# Reshaping an antibody Fv against a bacterial DNA-binding protein

The target is a DNA-binding protein from Microbacteriaceae, or possibly one domain of it: MSTQALFTLREIAEQLSIPYEVVRDNVYAGRWPHSKFSERTRRMSAEDVERVRAMTHHEPSDPTRSEAHQRTKRMRELLRAV

The starting binder is an antibody Fv with heavy and light variable domains: VH: QVQLQESGPGLVKPSETLSLTCTVSGGSVNSKSHSLGWIRQPPGKGLEWIGSILGIRYIYYNPSLKSRVTISVDTSKNQFSLKMNSMTAADTAVYYCARLGHFISDDDDGDSPYAWEYWGQGTLVTVSS VL: QSALTQPPSVSGAPGQRVAISCTGSSANSDDSDYIHWYQQLPRTAPKLLIYGGSKRPSGVPDRFSGSQSGTSASLVITGLQPEDEADYFCQSKLHKESLYVFGTGTKVTVL

Backbone model:
């Protein structure tokens, strides 16, 4: 079992290929798991990232019709909770 | 250096739709690094954030206005736009487009870009009954 | 009620010191939310004066200073000059609300 490094929110944004503002908003709003070292010093582990991936994962329910719409709606709801 | 310029009609009839455009120079409307936004100020009053867009797909609205506001981007013209339906006299204001600044800090969670650094000159929109 | 409250007006003679408070509501504000300040001269767009609670953008004179403690902030103008007569607004992004809010505004009058 490896020791987990802690990453800056800007590093996490790069890992997830999403804007830094999106990562920061979700962390500071308390929507994403993270380590809080001070009011303005927040870090995420690889386990935290995997939890976010699980939270945002979209499983297809009907691959023939609404798949893209359902994924977009779910992602928007999770990210827009910012 | 970044410059923003609002354009659109200065007079709108009650119940009609306001349509404003902001032209951006010295930067891209498709940047994922800087939010672009619309902020208004009724004459003699304070500032109200209407909404913002980051890159072309992350759009946020003031909940008090969300039901009648649409923000969109035209990357070919390097512009972003505001539409506001069902205008009333209470919507008479100077409308600004603006962009968040990019500020880097080593002792916090990096830059904190939530300050509006660049502003257009503003355009007065009057809703006349 | 506004999430960021400022006094309606302050005044001072040339050369004096004035201070403007910006007080966040505990219901809406969080200690991690930075407070920024804008100067708005008559009939002009707001100009960013202080960001991140205390930092000055390039070109802002050092007689303007900001401080922040928790959800409350202060803008101080020393050596008050006639051109400082303007409206001043604080601003924050309320992360819990995903909302940009501006303070109620303060008119500074130079006597």
């Amino acid at each position: 079992m490896s020791t987990q490094a802690l990453f800056t929110l800007r590093e996490i944004a790069e890992q997830l290929s999403i804007p830094y503002e999106v990562v920061r908003d979700n962390v500071y709003a308390g929507r994403w798991p993270h380590s809080k070292f001070s009011e303005r010093t927040r870090r995420m582990s690889a386990e935290d990232v995997e939890r976010v991936r699980a939270m945002t994962h979209h499983e297809p329910s009907d691959p023939t019709r609404s798949e893209a719409h359902q994924r977009t709606k779910r992602m928007r709801e999770l990210l827009r909770a910012v | 250096q970044v410059q923003l310029q609002e354009s659109g009609p200065g007079l709108v009839k009650p119940s009609e739709t306001l349509s404003l455009t902001c032209t951006v120079s010295g930067g891209s409307v498709n940047s994922k690094s800087h939010s672009l936004g619309w902020i208004r100020q009724p004459p003699g009053k304070g500032l109200e954030w209407i909404g913002s867009i980051l890159g072309i797909r992350y759009i946020y609205y003031n909940p008090s206005l969300k039901s009648r506001v649409t923000i969109s981007v035209d990357t070919s013209k390097n512009q972003f736009s505001l539409k506001m339906n069902s205008m009333t006299a209470a919507d008479t204001a100077v409308y600004y487009c603006a962009r968040l600044g990019h500020f880097i800090s080593d002792d916090d969670d990096g830059d904190s870009p939530y300050a509006w650094e660049y502003w257009g000159q503003g355009t007065l929109v009057t809703v006349s009954s | 009620q506004s999430a960021l409250t400022q006094p309606p007006s302050v005044s001072g003679a040339p050369g004096q010191r004035v201070a403007i408070s910006c007080t966040g509501s505990s219901a809406n504000s969080d200690d991690s939310d930075y407070i920024h300040w804008y100067q708005q001269l008559p009939r002009t767009a707001p100009k960013l004066l202080i960001y991140g609670g205390s930092k000055r953008p390039s070109g802002v004179p050092d007689r303007f200073s900001g401080s922040q403690s928790g959800t409350s902030a202060s803008l101080v103008i020393t050596g008050l000059q006639p051109e400082d007569e303007a409206d001043y607004f604080c601003q924050s992004k309320l992360h819990k609300e995903s909302l940009y809010v501006f303070g109620t505004g303060t008119k500074v009058t130079v006597l």

Residues are numbered sequentially along each chain, with no antibody numbering scheme. Binder residues are marked heavy or light, and all others belong to the target. Every structure and binding effect here is computed, and none is measured.

The site centres on a target helix that displays Tyr20, Glu21, Val22, Arg24, Asp25, Tyr28 and Ala29, with Pro19 just before it. Nearby lie Leu9 and Arg10 on another helix, and a loop and strand running from Glu39 to Arg43. The surface thus offers an acidic pair, several arginines and exposed aromatic rings.

Each variant is built on the best design so far, called the incumbent, and compared with it.

## The heavy CDR-H3 loop and the light-chain loops

The grip of the heavy Leu100→His + heavy Asp109→Gly variant is predicted to be no tighter or looser than before. Heavy position 100 only grazes target Glu21 with either side chain. Heavy Asp109, however, nestles among target Leu9, Tyr28 and Arg40 to Arg42 and forms a salt bridge with Arg43, whereas glycine keeps no stable contact. The contacts do not explain why this loss costs so little. The starting design remains the incumbent.

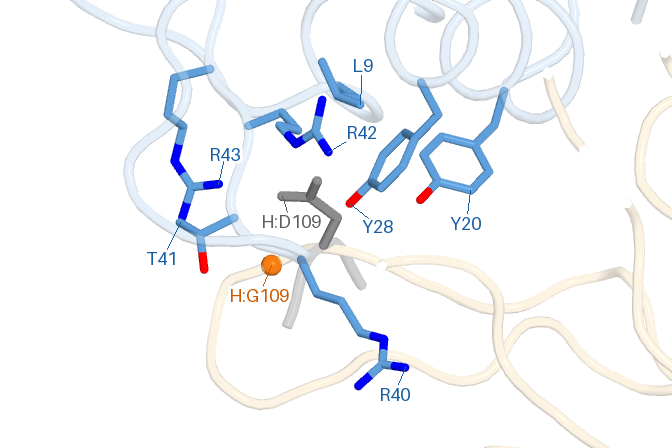
Heavy Asp109→Gly near target Leu9, Tyr20, Tyr28 and Arg40 to Arg43, with the old side chain in gray, the new in orange and target residues in blue. Dashes in these pictures mark polar contacts in a single prediction; a bond that most other predictions lack is treated as absent in the text.

According to the prediction, heavy Asp111→Ser + light His95→Leu makes the binder worse at holding the target. In the incumbent, heavy Asp111 pairs with target Arg10, and light His95 rests against target Tyr28. Serine lacks the charge, and leucine lacks the flat, polar ring. Either loss could matter, but the variant has no reliable pose to inspect, and it is dropped.

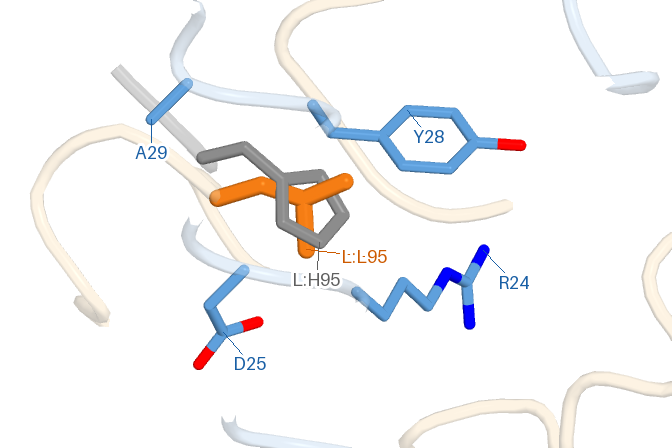
Light His95→Leu beside target Arg24, Asp25, Tyr28 and Ala29.

The affinity of the heavy Ser35→Tyr + light Ser98→Asp variant is estimated to be close to the incumbent's. Heavy Ser35 hydrogen-bonds to target Glu21, while the longer tyrosine lies against Glu21 and reaches Asp25 with a hydrogen bond. Light Asp98 turns a glancing contact with target Arg31 into a salt bridge. Elsewhere, heavy Asp109 loses its packing against target Thr41 and Arg42. Gains and losses may cancel, and the incumbent stays.

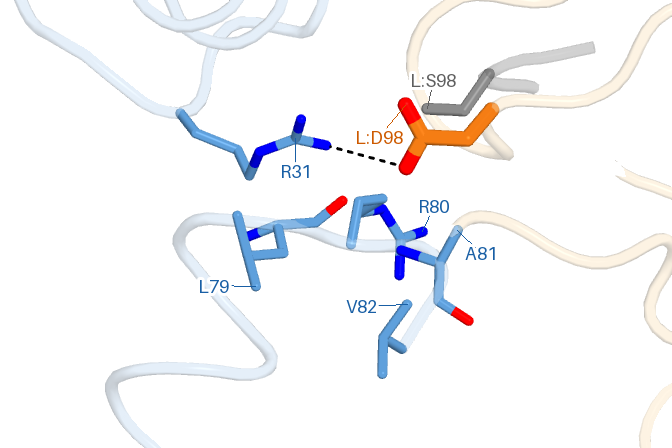
Light Ser98→Asp with target Arg31 and Leu79 to Val82.

Introducing light Tyr34→Gln + light Lys93→Gly is predicted to decrease affinity sharply. Light Tyr34 normally lies against target Arg40, and light Lys93 forms salt bridges with both Glu21 and Asp25. The variant gives up an aromatic face suited to arginine and a positive charge suited to the acidic pair. It yields no trustworthy pose, so the damage cannot be divided between them. Neither substitution is kept.

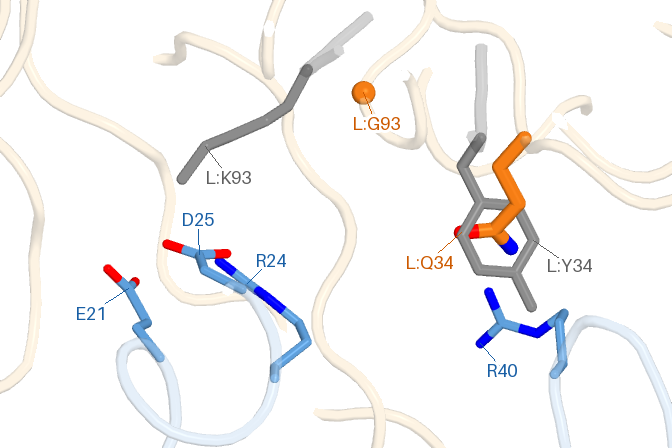
Light Tyr34→Gln + light Lys93→Gly, with target Glu21, Arg24, Asp25 and Arg40.

## The heavy-chain loops along the central helix

For heavy Pro113→Ser, the computed verdict is that binding worsens. Neither residue makes a lasting contact with the target, so contacts offer no explanation. Proline restricts the backbone, and it may help hold CDR-H3 in a shape that presents its neighbours to the target. The proline stays.

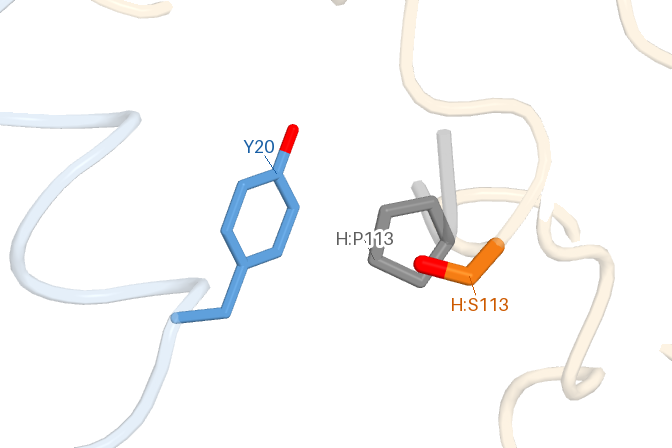
Heavy Pro113→Ser near target Tyr20.

For heavy Tyr60→Met, predicted binding to the target is lower. The tyrosine only brushes target Val22, and methionine brushes Glu21 and Asp25 instead. Larger changes occur around it: heavy Lys32 comes away from target Pro19, heavy Leu54 leaves Glu21, and CDR-H3 rearranges its hydrogen bonds. The ring may support the surrounding loops more than it grips the target, and it is retained.

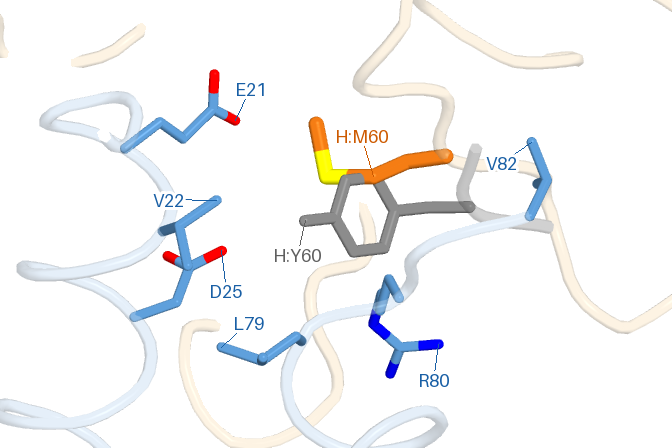
Heavy Tyr60→Met with target Glu21, Val22, Asp25, Leu79, Arg80 and Val82.

The heavy Asp109→Leu + heavy Tyr114→Phe + light Asp31→Ser + light Lys93→Asn variant is predicted to have a far looser grip than before. It removes the charge that heavy Asp109 offers target Arg43, the hydroxyl that heavy Tyr114 offers Asp25, and the charge that light Lys93 offers Glu21 and Asp25. Replacing light Asp31 could ease repulsion from target Glu39, but no dependable pose emerges to show it.

The earlier glycine variant tolerates losing heavy Asp109, so that lost charge alone is an unlikely explanation. Light Lys93 is now missing from two badly weakened variants, which is suggestive without isolating it. The incumbent is unchanged.

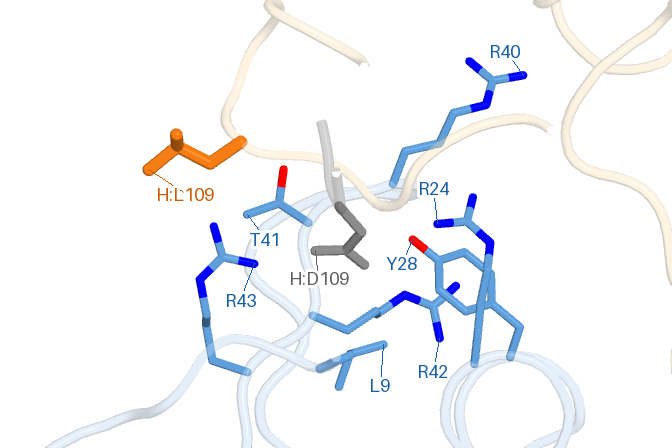
Heavy Asp109→Leu, with the variant laid onto the earlier design's pose, among target Leu9, Arg24, Tyr28 and Arg40 to Arg43.

## CDR-H3, CDR-H1 and their surroundings

According to the prediction, heavy His102→Val makes the binder better at holding the target. Histidine has no stable contact here, while valine packs against target Tyr20. A compact nonpolar side chain plausibly suits that aromatic ring better. The loop also shifts: heavy Asp111 gains contact with target Leu9 and Tyr28, as heavy Asp109 gives up hydrogen bonds to Tyr20, Tyr28 and Arg40. The benefit belongs to this one substitution, though it may come from both packing and rearrangement. The variant becomes the incumbent.

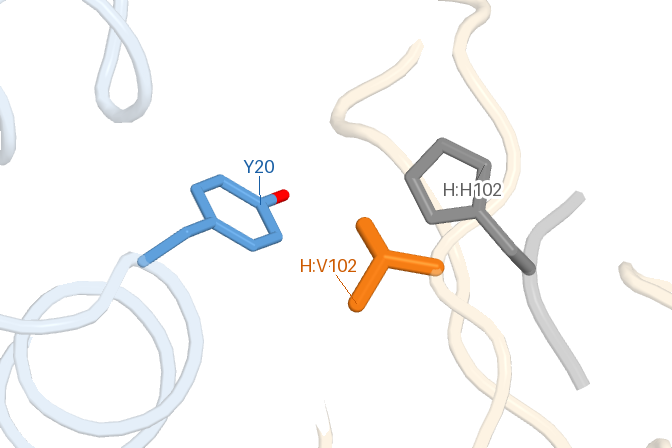
Heavy His102→Val beside target Tyr20.

The affinity of the heavy Ser33→Asp + heavy Ser105→Asp variant is estimated to be higher than the incumbent's. Neither position holds a steady target contact before or after, although heavy Asp109 gains a backbone hydrogen bond to target Arg43. Extra negative charge may favor the approach to an arginine-rich surface, or it may adjust the loops, but the contacts leave this open. Both substitutions are carried forward.

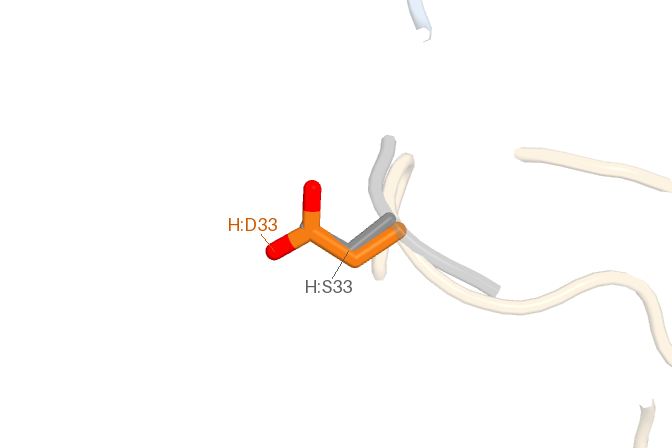
Heavy Ser33→Asp, with no target residue close enough to be drawn.

Introducing heavy Lys32→Ser + heavy Gly101→Asp is predicted to decrease affinity greatly. Heavy Lys32 packs against target Pro19 in the incumbent, while heavy Gly101 has no stable target contact. The variant cannot be placed with confidence. Shortening the lysine may lose some packing, and an aspartate may crowd or distort a part of CDR-H3 that needs glycine. This pair alone cannot distinguish those possibilities, and it is set aside.

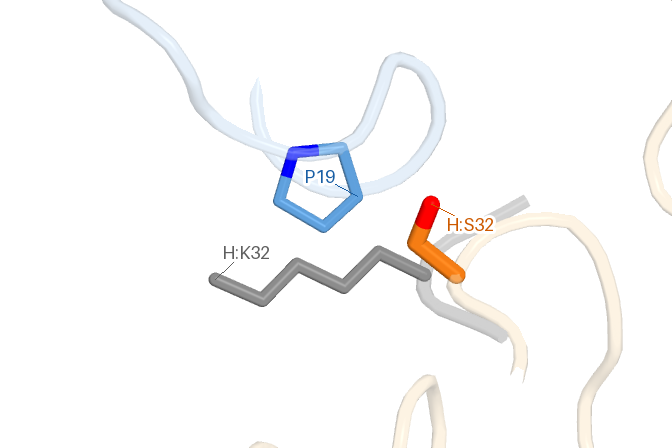
Heavy Lys32→Ser beside target Pro19.

For heavy Leu36→Trp + heavy Gly55→Ala + heavy Ser112→Asp + light Asp30→Trp, the computed verdict is that binding improves. Heavy Asp112 keeps the serine's packing against target Tyr20 and its backbone hydrogen bonds to Tyr20 and Arg24, and adds a salt bridge to Arg10. Replacing light Asp30 removes a negative charge close to target Glu39. Heavy Ala55 just reaches target Pro19, and neither tryptophan makes a steady target contact.

Elsewhere, heavy Asp111 settles against target Arg40 and Arg42, and heavy Lys32 loses its packing on Pro19. Better charge matching is a reasonable reading, but no single substitution can claim the gain. All four enter the incumbent.

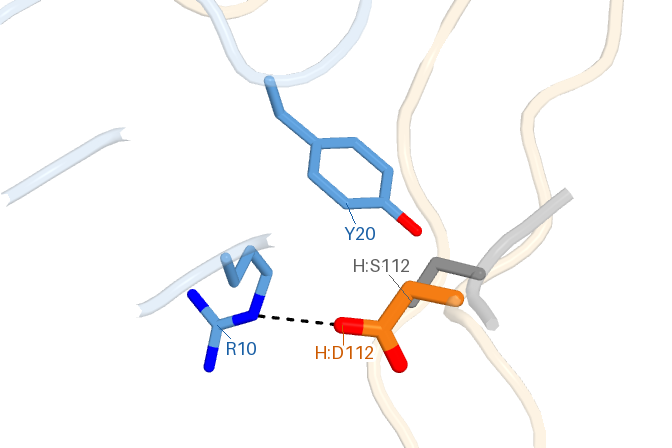
Heavy Ser112→Asp with target Arg10 and Tyr20.

## Around target Pro19, Glu21 and Asp25

For heavy Leu100→Val, predicted binding to the target holds steady. Both side chains only skim target Glu21, and a new contact between heavy Asp111 and target Leu9 brings no evident benefit. Together with the earlier histidine variant, this suggests some tolerance for uncharged residues here. The incumbent keeps its leucine.

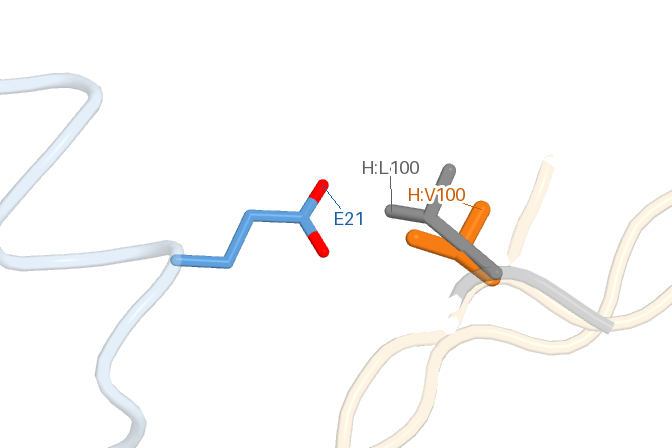
Heavy Leu100→Val near target Glu21.

The grip of the heavy Leu54→Met + heavy Tyr114→Asp + light Tyr34→Ser + light Ser98→Gly variant is predicted to be much looser than before. Heavy Met54 preserves the packing on target Pro19 and Glu21, and light position 98 remains marginal. Heavy Tyr114 spans target Tyr20, Glu21 and Arg24 and hydrogen-bonds to Asp25. Its replacement gains a salt bridge with Arg24, but loses much of that packing and puts negative charge beside Asp25. Light Ser34 scarcely reaches target Arg40.

The two lost rings are plausible causes, since each is also altered in an earlier, much weaker variant. A new salt bridge evidently does not guarantee a better prediction, and the variant is dropped.

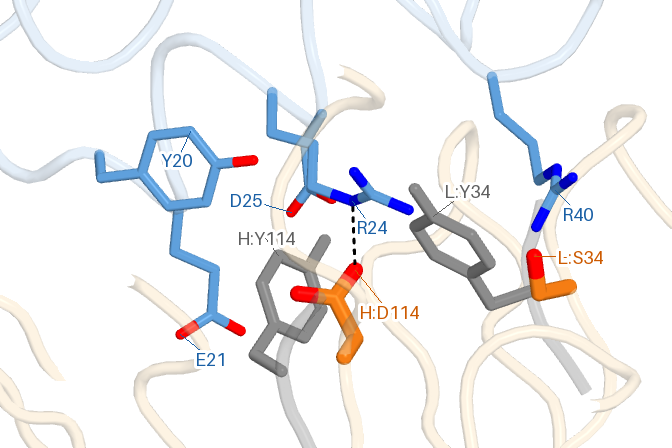
Heavy Tyr114→Asp + light Tyr34→Ser, with target Tyr20, Glu21, Arg24, Asp25 and Arg40.

According to the prediction, heavy Tyr58→Phe + heavy Leu100→Asp + heavy Ile104→Leu + light His95→Phe makes the binder far worse at holding the target. Heavy Phe58 still packs on target Pro19 and Val22. Heavy Asp100, unlike the histidine and valine tried there, brings a like charge close to target Glu21. Heavy Leu104 largely loses the isoleucine's contact with target Arg10. Light Phe95 packs broadly along the helix but cannot make the hydrogen bond that histidine now forms with target Asp25. Heavy Val102 also leaves target Tyr20. Any of these losses could contribute, and nothing is carried forward.

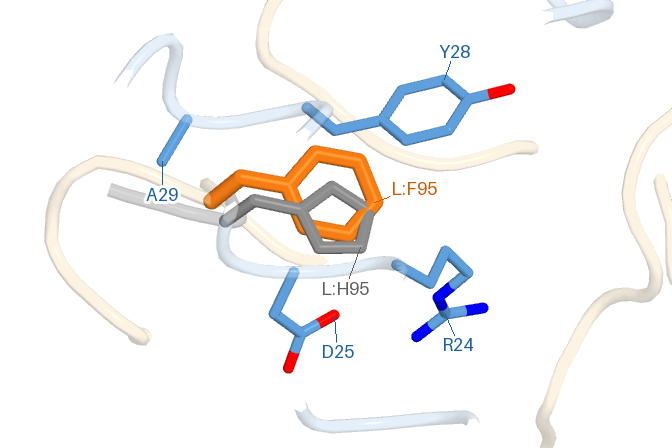
Light His95→Phe against target Arg24, Asp25, Tyr28 and Ala29.

The affinity of the heavy Lys32→Ser + light Leu94→Asp variant is estimated to be close to the incumbent's. Heavy position 32 only grazes target Pro19 with either residue, and light position 94 has no stable contact. This tolerance points toward heavy Gly101→Asp as the cause of the earlier collapse. The inference is tentative, because heavy Lys32 packs more closely in that earlier background. The incumbent stands.

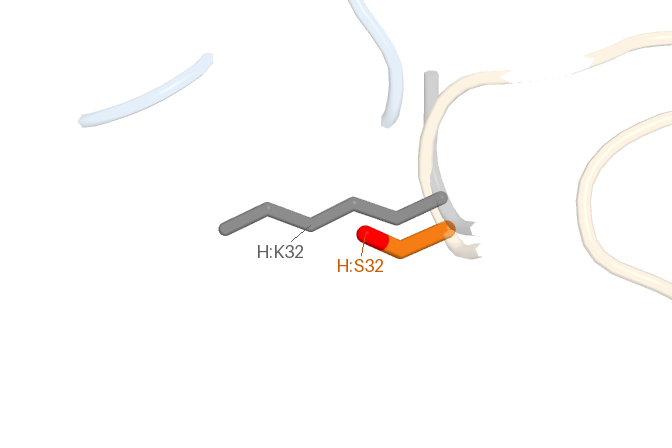
Heavy Lys32→Ser, with no target residue close enough to be drawn.

## The assembled interface

The best design overall carries heavy Ser33→Asp + heavy Leu36→Trp + heavy Gly55→Ala + heavy His102→Val + heavy Ser105→Asp + heavy Ser112→Asp + light Asp30→Trp. It is predicted to bind far better than the start, with a confidently modelled interface.

Its sequences are: VH: QVQLQESGPGLVKPSETLSLTCTVSGGSVNSKDHSWGWIRQPPGKGLEWIGSILAIRYIYYNPSLKSRVTISVDTSKNQFSLKMNSMTAADTAVYYCARLGVFIDDDDDGDDPYAWEYWGQGTLVTVSS VL: QSALTQPPSVSGAPGQRVAISCTGSSANSWDSDYIHWYQQLPRTAPKLLIYGGSKRPSGVPDRFSGSQSGTSASLVITGLQPEDEADYFCQSKLHKESLYVFGTGTKVTVL

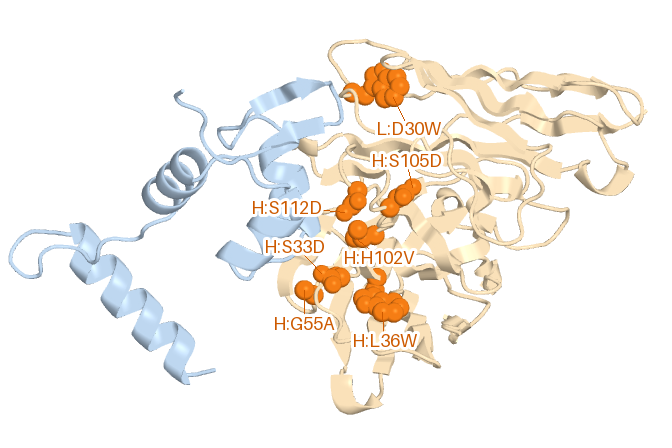
The whole final complex, with the target in pale blue, the binder in pale orange and side chains that differ from the start as orange spheres.

## What this target wants

The predictions favor an acidic CDR-H3 facing the target's arginines. In the final model, heavy Asp112 pairs with Arg10, while heavy Asp111 pairs with Arg43 and occupies the niche by Tyr28 and Arg40 that heavy Asp109 fills at the start. Light Asp33 pairs with target Arg24. The target's acidic Glu21 and Asp25 call for positive charge and hydrogen-bonding groups, supplied by light Lys93, His95 and Tyr100 and by heavy Ser35 and Tyr114.

Packing completes the modelled interface. The clearest single gain is the small, nonpolar heavy Val102 against target Tyr20. Heavy Ile104 meets target Arg10, heavy Leu54 and Tyr58 cover Pro19, and the rings of heavy Tyr114 and light Tyr34 lie against Arg24 and Arg40 respectively.

The predictions disfavor variants that bring acids close to target Glu21 or Asp25, strip away the polar groups facing them, or shrink those tyrosines, although this evidence comes from combined substitutions. They also favor keeping heavy Pro113, heavy Tyr60 and probably heavy Gly101, which hardly touch the target but may hold the binding loops in place.